Substitutions in a minibinder against an Ancylobacter FkbM methyltransferase domain protein

The target is a methyltransferase FkbM domain-containing protein from Ancylobacter, and the sequence used here may be just one domain of it. The site combines a largely nonpolar helix with neighboring strands and loops.

Target sequence: MGFEPVSRRLWKELAGKGGTFVDAGTYTGFYAMLAALNGADRVHAFEANPIVVPRLLANLALNEIGQVEVHPHALARRSGQRIAIRGKTGLNSAASLIGDGPAIGSASTLALDDVGLADLAAIKIDVERSELDMLRGGENIIRRCKPHILIELLDDIGPVDGLLRDWGYVGTPTDAHMYHYHA

Starting binder, 70 residues: MIEELLDEIDDLYEQAFEKFGGDDDDYDAYADVVQDAMSKSFGDIILNITKEEVIDILEKYIEALREKLA

In silico complex, binder last:
């Protein structure tokens, strides 16, 4: 039984069909590498945390993963803003764009719609309380391509669920706090 | 090797936090130092993720951090 067993299986199955994948909040790159190793044609990995980005690059290099493009930006509603990355110093994965604690870095924002993707088969969203902003920044690509969405929602799911249902999605739980939306 | 470079980066983060993050202005100075070093070393999109390219990027990042700490 590993971490997120249902979500991992689904992600692998989707990757086996090919296409472009987005891993929003990739951290050390687990889901990005999983997609690349299982058939994705291209992976866009987004990680704004400066403590994590060097480790993400190391993981990709040591596993010889070549079809991942790393974007050291925070996905948000609009591009070109500067925001604080907050959390504890060191290798703590609990860093958040909105939270308490000292700033451990900053990042520029990027709207998913400004990335220039031609297609999108699936997107994993793990951005801790920034989900709604990220989704609105990708409204055009998401509504056009109708990717599968695998999303972690730690708080009230109502606002995100409402938005995705307005866009024609149906959601089902996969693992603790993890949801699969499909159109 | 890459592990030694990551260890050095961790040490430089601690030095940067000690120098810039330890006073009451806990957000701006430390975060700006780290972001400036990242911008000089990583660029906006990172391609060509080979061991040689990653080593080069991490070494440049180390140099940029050291420059801010000097």
């Amino acid at each position: 039984m590993g971490f997120e067993p249902v979500s991992r299986r689904l992600w692998k199955e989707l990757a086996g069909k090919g296409g472009t994948f987005v891993d929003a909040g990739t951290y050390t790159g687990f889901y990005a590498m999983l997609a690349a190793l299982n058939g994705a044609d291209r992976v866009h990995a987004f990680e704004a945390n400066p403590i994590v980005v060097p480790r993400l690059l190391a993981n990709l290099a040591l596993n010889e993963i070549g079809q991942v493009e790393v974007h050291p930006h925070a996905l948000a509603r609009r591009s070109g803003q500067r925001i604080a990355i907050r959390g504890k110093t060191g290798l703590n994965s609990a860093a958040s764009l909105i939270g308490d604690g000292p700033a451990i870095g900053s990042a520029s924002t990027l709207a998913l719609d400004d990335v220039g993707l031609a297609d999108l088969a699936a997107i994993k969203i793990d951005v801790e309380r920034s989900e709604l902003d990220m989704l609105r920044g990708g409204e055009n690509i998401i509504r056009r391509c109708k990717p599968h969405i695998l999303i972690e929602l730690l708080d009230d799911i109502g606002p995100v669920d409402g938005l995705l249902r307005d866009w024609g999605y149906v959601g089902t739980p996969t693992d603790a706090h993890m949801y699969h939306y499909h159109a | 090797m890459i592990e030694e470079l990551l260890d050095e980066i961790d040490d430089l983060y601690e030095q940067a936090f000690e120098k810039f993050g330890g006073d009451d202005d806990d957000y701006d100075a430390y975060a700006d130092v780290v972001q400036d070093a990242m911008s000089k070393s990583f660029g906006d999109i990172i391609l060509n993720i080979t061991k040689e390219e990653v080593i080069d990027i991490l070494e440049k990042y180390i140099e940029a951090l050291r420059e801010k700490l000097a």

The binder meets this site with three helices and the loop between the second and third. Every structure, and every gain, loss or neutral effect, is a computational estimate rather than a measurement. Each design adds one substitution to the reference, meaning the best binder so far, and is compared with it.

Under L58P, predicted binding is far worse. The binder's L58, in helix 3, rests against target P54, and with proline there the complex cannot be modelled reliably. Proline lacks the backbone NH that a helix needs for hydrogen bonding, so it probably disrupts the helix itself.

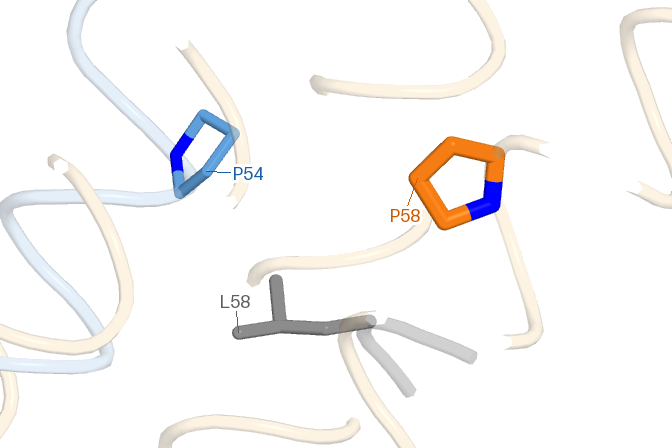
L58P beside target P54, with the variant laid onto the earlier design's pose, the old side chain in gray, the new one in orange and the target in blue. Here and below, any dashes link polar atoms that lie close in one sampled model; the description keeps to bonds found in a majority of the models.

D32N appears inconsequential for predicted binding. D32, in helix 2, forms a salt bridge with target R82, whereas the similarly shaped but uncharged asparagine only grazes it. That charge pair seems to contribute little, and the reference keeps D32.

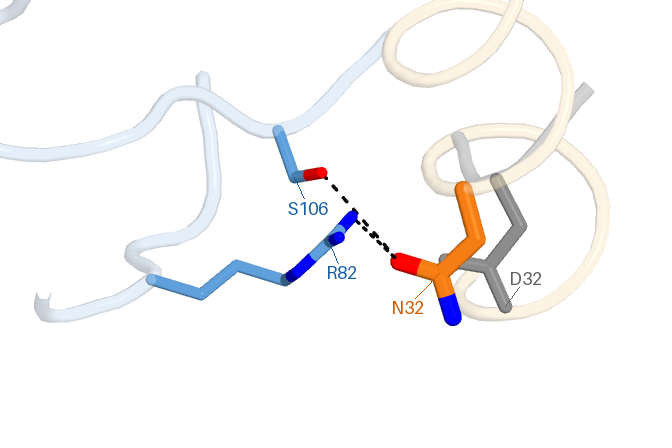
D32N with target R82 and S106.

According to the prediction, the V34L variant binds better than the reference. In helix 2, valine touches target P50, while the longer leucine reaches both P50 and I51. The binder's F17 and Y30 also pick up target I98, although its K51 loses target A61. Fuller coverage of a nonpolar patch is a plausible reason for the gain, and V34L is carried forward.

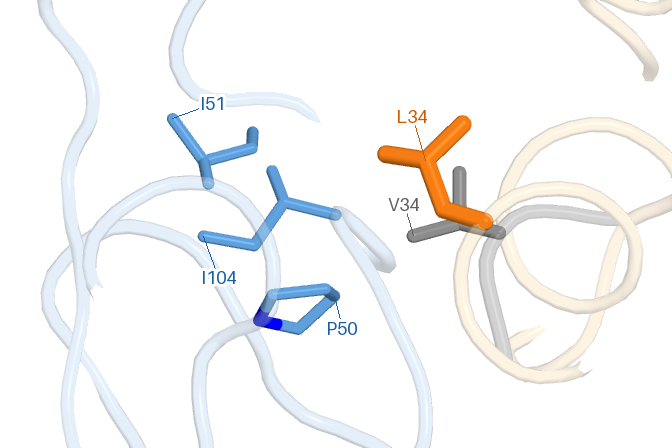
V34L with target P50, I51 and I104.

As for Q35G, the binder is expected to end up binding better. This helix 2 glutamine lies against target S106, which glycine hardly reaches. However, the binder's nearby A31 gains contact with target A103 and I104, plus a backbone-to-backbone hydrogen bond with S106. Glycine usually destabilizes a helix, but removing the side chain may let this one settle closer to the target strand. Q35G joins the reference.

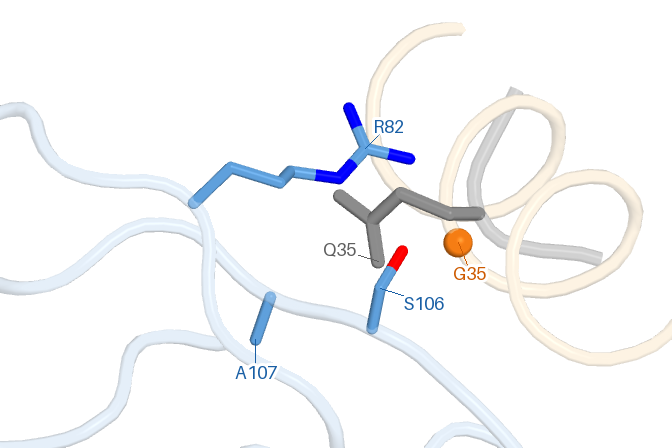
Q35G with target R82, S106 and A107.

For predicted binding, D32E is neutral. In the current reference, D32 only brushes target R82 and S106, and the longer glutamate finds no consistent partner. As with asparagine, the result suggests a peripheral position, and D32 stays.

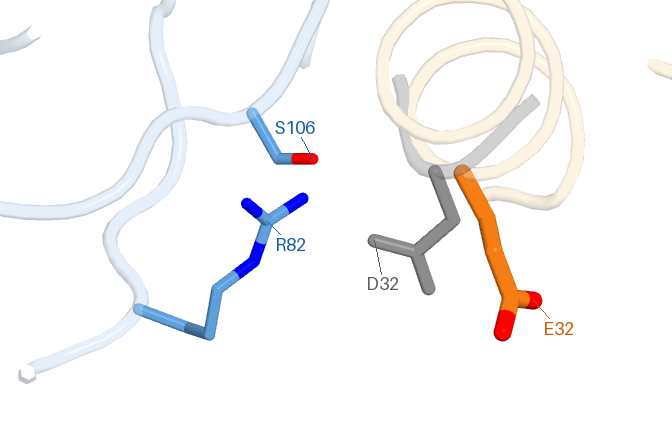
D32E with target R82 and S106.

Under I46V, modelled binding is worse. I46, in the binder's loop, sits against target L57 and V70 and makes a backbone hydrogen bond with V70. Valine, one carbon smaller, keeps the bond and the L57 contact but loses the packing on V70. The bond between binder A31 and target S106 also disappears. Valine probably fits this nonpolar spot less snugly, and I46 is retained.

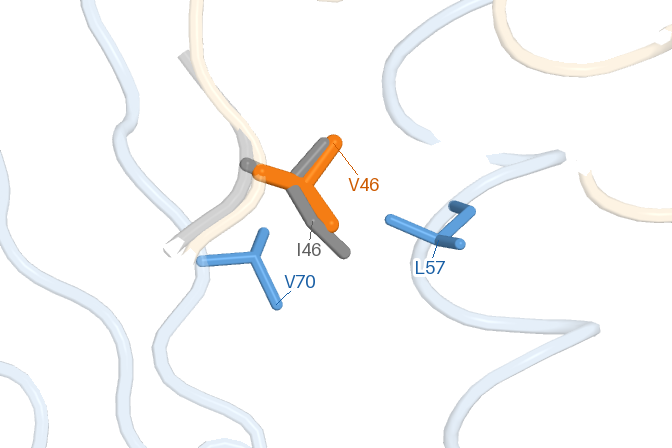
I46V with target L57 and V70.

L47K appears beneficial to computed binding. Both leucine and lysine at this loop position lie against target E69. A positive side chain should suit an acidic neighbor better than a greasy one, though no salt bridge appears between them, so the contacts leave the reason open. Elsewhere, target R55 switches its salt bridge from binder D10 to E3. L47K enters the reference alongside V34L+Q35G.

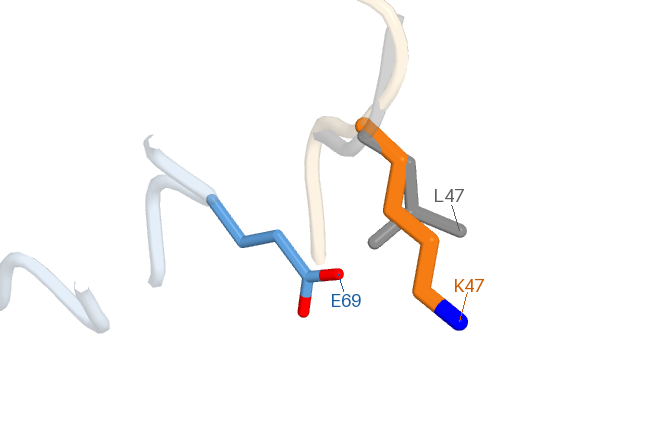
L47K with target E69.

The I45Y variant is predicted to bind worse than the reference. In the binder's loop, tyrosine meets the same target residues as isoleucine, E69 and H71. Target R55 returns from binder E3 to D10, and binder D32 pairs with target R82. These shifts do not clearly explain the loss, and the substitution is dropped.

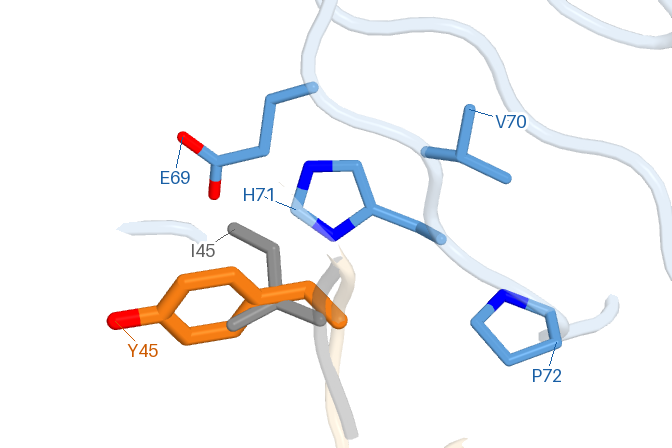
I45Y with target E69, V70, H71 and P72.

With L34Y, the binder ends up binding worse in the model. Tyrosine keeps target P50 but trades I51 for I104 and G105. The binder also loses the salt bridge from D36 to target R82, and the contacts of M38 with target V53 and I45 with target E69. The ring may be too bulky to sit where leucine does without disturbing its neighbors. L34 stays.

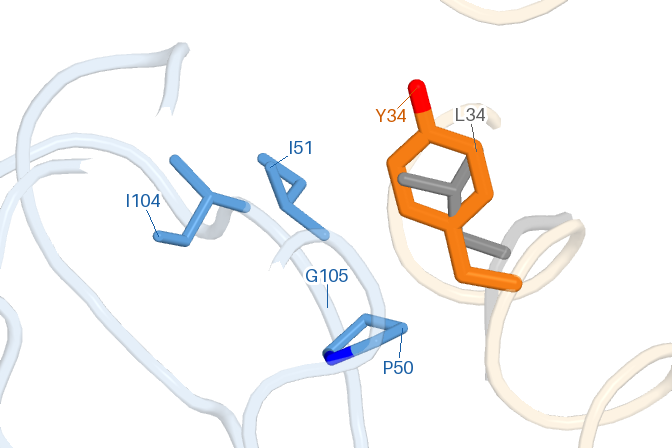
L34Y with target P50, I51, I104 and G105.

For computed binding, Y27I is neutral. The helix 2 tyrosine just skims target A103, while isoleucine lies against both P102 and A103, and binder I45 loses target E69. More local contact brings no net benefit here, and the reference is unchanged.

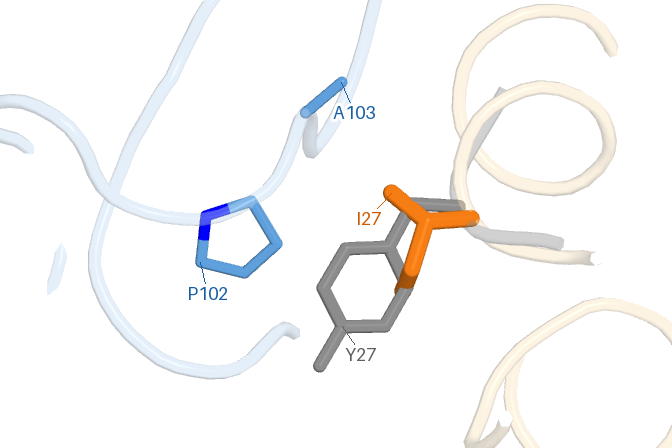
Y27I with target P102 and A103.

Under I9K, predicted binding is far worse. I9, in helix 1, has only marginal contact with target P54. Lysine presses against P54 and hydrogen bonds to the backbone of target I51, but binder Y13 loses its own bond to the backbone of target P50. Binder I2 and A31 also lose target A58 and A103, respectively, while a few contacts form elsewhere. Placing a charge in these nonpolar surroundings may cost much more than the new bond repays, and I9 is kept.

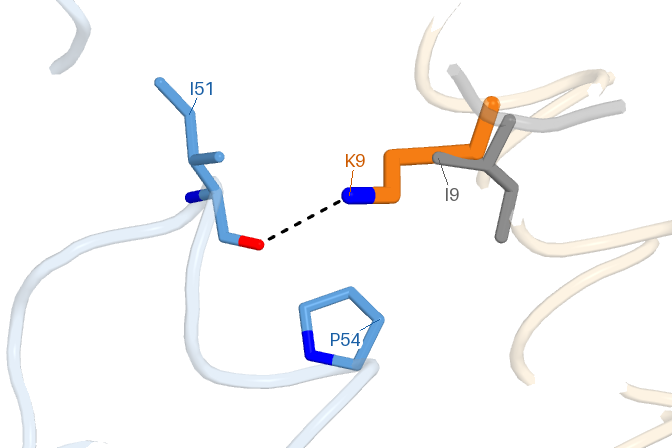
I9K with target I51 and P54.

M38N appears detrimental to modelled binding. From helix 2, methionine spans target P50, V53 and P72, whereas the short, polar asparagine reaches only P50. The salt bridge from binder D36 to target R82 goes too. Asparagine likely leaves this hydrophobic patch poorly covered, and it is not adopted.

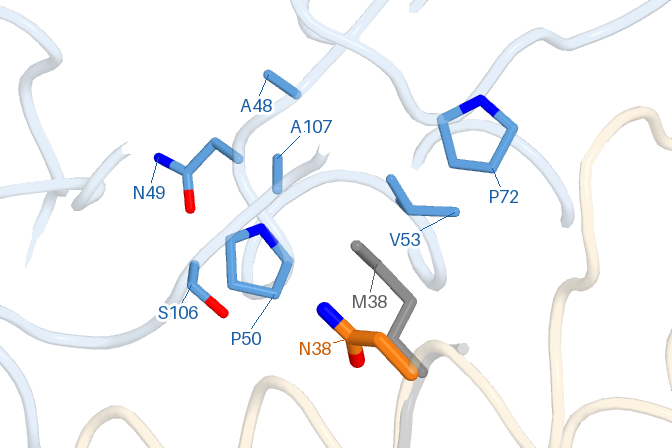
M38N with nearby target residues, including P50, V53 and P72.

According to the prediction, the L6D variant binds far worse than the reference. L6, in helix 1, lies across target P54 and R55, and the aspartate variant yields no dependable binding geometry. An acid might seem a natural partner for arginine, but this position probably needs a hydrophobic side chain to cover the proline. L6 remains.

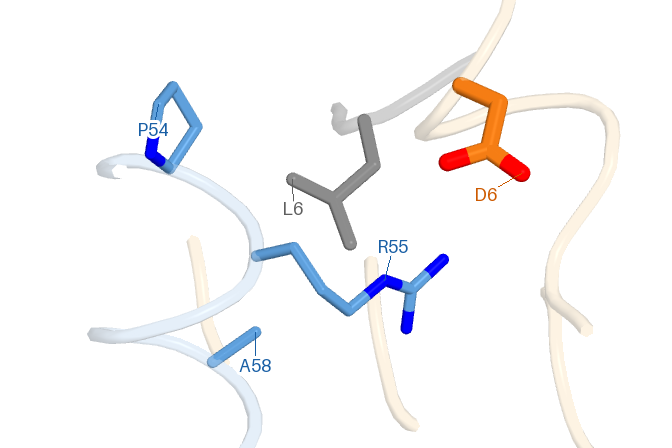
L6D with target P54, R55 and A58, the variant laid onto the earlier design's pose.

As for F42Y, the binder is expected to bind far worse. F42, in helix 2, nestles among target V53, L57 and P72. Tyrosine adds only a hydroxyl, yet it loses P72, while binder D36 and I45 let go of target R82 and E69. The pocket may offer neither room nor a hydrogen-bond partner for that hydroxyl. The reference keeps phenylalanine.

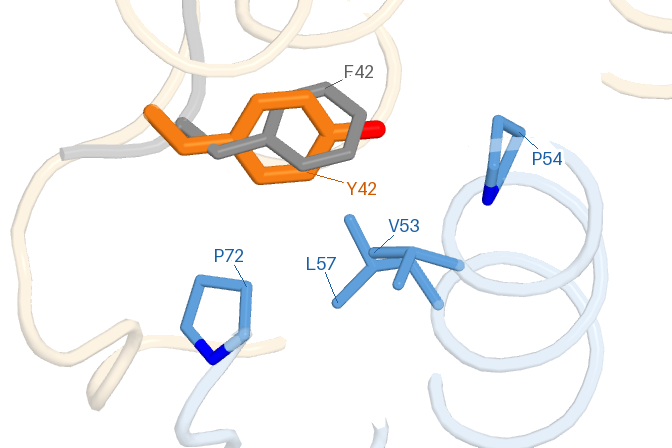
F42Y with target V53, P54, L57 and P72.

For predicted binding, M38L is detrimental. Leucine touches target P50, V53 and P72 just as methionine does, so the local contacts do not explain the drop, although binder E3 loses its salt bridge with target R55. Together with M38N, this suggests that the position prefers a long, flexible nonpolar chain. M38 stays.

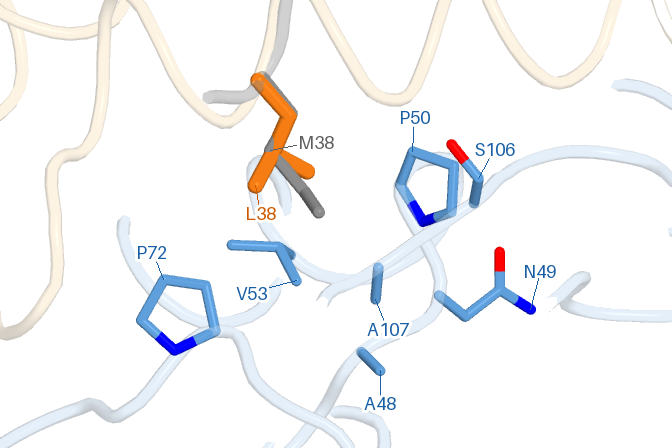
M38L with nearby target residues, including P50, V53 and P72.

Under I46L, computed binding is worse. Leucine preserves the contacts with target L57 and V70 and the backbone hydrogen bond, while target R55 moves from binder E3 to D10. No local loss accounts for the result. Since valine also falls short, isoleucine's size and branching may both matter, and it is retained.

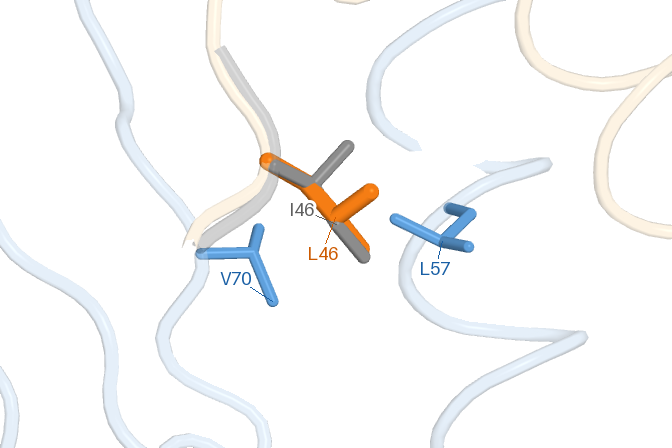
I46L with target L57 and V70.

Y61Q appears strongly detrimental to predicted binding. The helix 3 tyrosine rests on target P54, which glutamine scarcely touches. Among other shifts, binder A31 loses target A103 and binder D36 loses target R82. Aromatic rings pack well against proline, and a flexible polar side chain is probably a poor replacement. Y61 is kept.

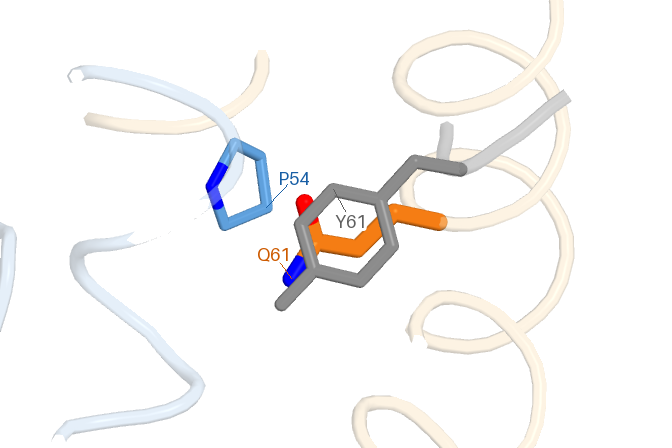
Y61Q with target P54, the old binder laid onto the new pose.

The L34S variant is predicted to bind worse than the reference. Serine gives up leucine's hold on target P50 and I51 and only grazes I104, G105 and S106. Binder M38 loses target V53, and new contacts from helix 1 apparently do not compensate. Compared with valine, tyrosine and serine, leucine seems to offer the best mix of reach and nonpolar fit, and it stays.

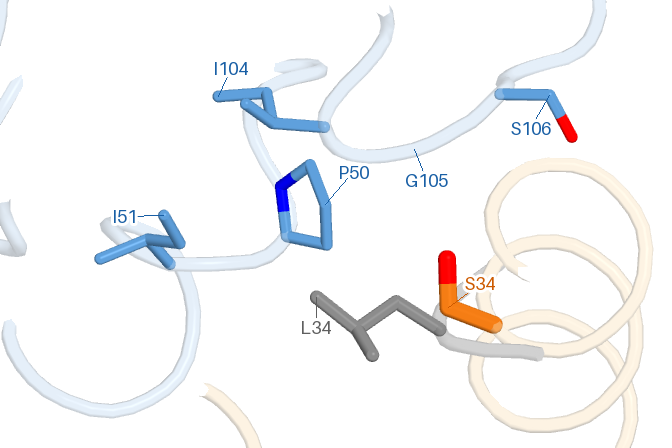
L34S with target P50, I51, I104, G105 and S106.

The best design overall is V34L+Q35G+L47K. It is predicted to bind far better than the starting binder, and its interface is modelled with confidence.

Final binder: MIEELLDEIDDLYEQAFEKFGGDDDDYDAYADVLGDAMSKSFGDIIKNITKEEVIDILEKYIEALREKLA

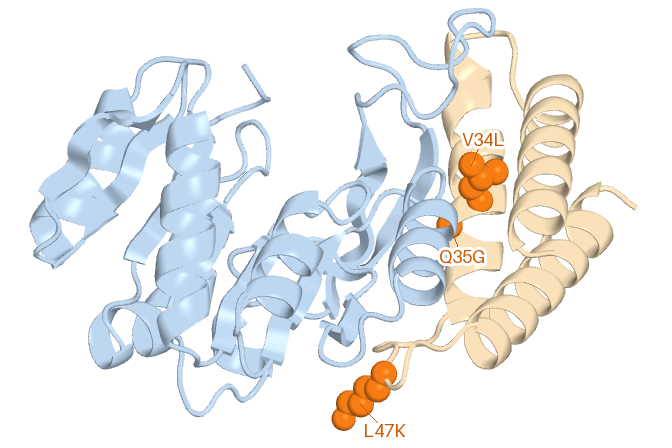
The final complex, with the target in pale blue, the binder in pale orange and the side chains that differ from the start as orange spheres.

The predictions favor a binder that closely covers the target's nonpolar surface around P50, I51, V53, P54, L57 and P72. On the binder, that means leucines at 6 and 58 and an aromatic ring at 61 around target P54, with a midsized leucine at 34, a flexible methionine at 38 and phenylalanine at 42. In the loop, they favor isoleucine at 45 and 46, the latter bonded through its backbone to target V70, and lysine at 47 beside target E69. Glycine is preferred to glutamine at binder position 35, while 27 and 32 tolerate the substitutions tried.

The predictions argue against proline at binder position 58, the charged residues tried at 6 and 9, polar replacements at 34, 38, 42 and 61, and bulky rings at 34 and 45. At 38 and 46, even conservative hydrophobic swaps lower the expected binding.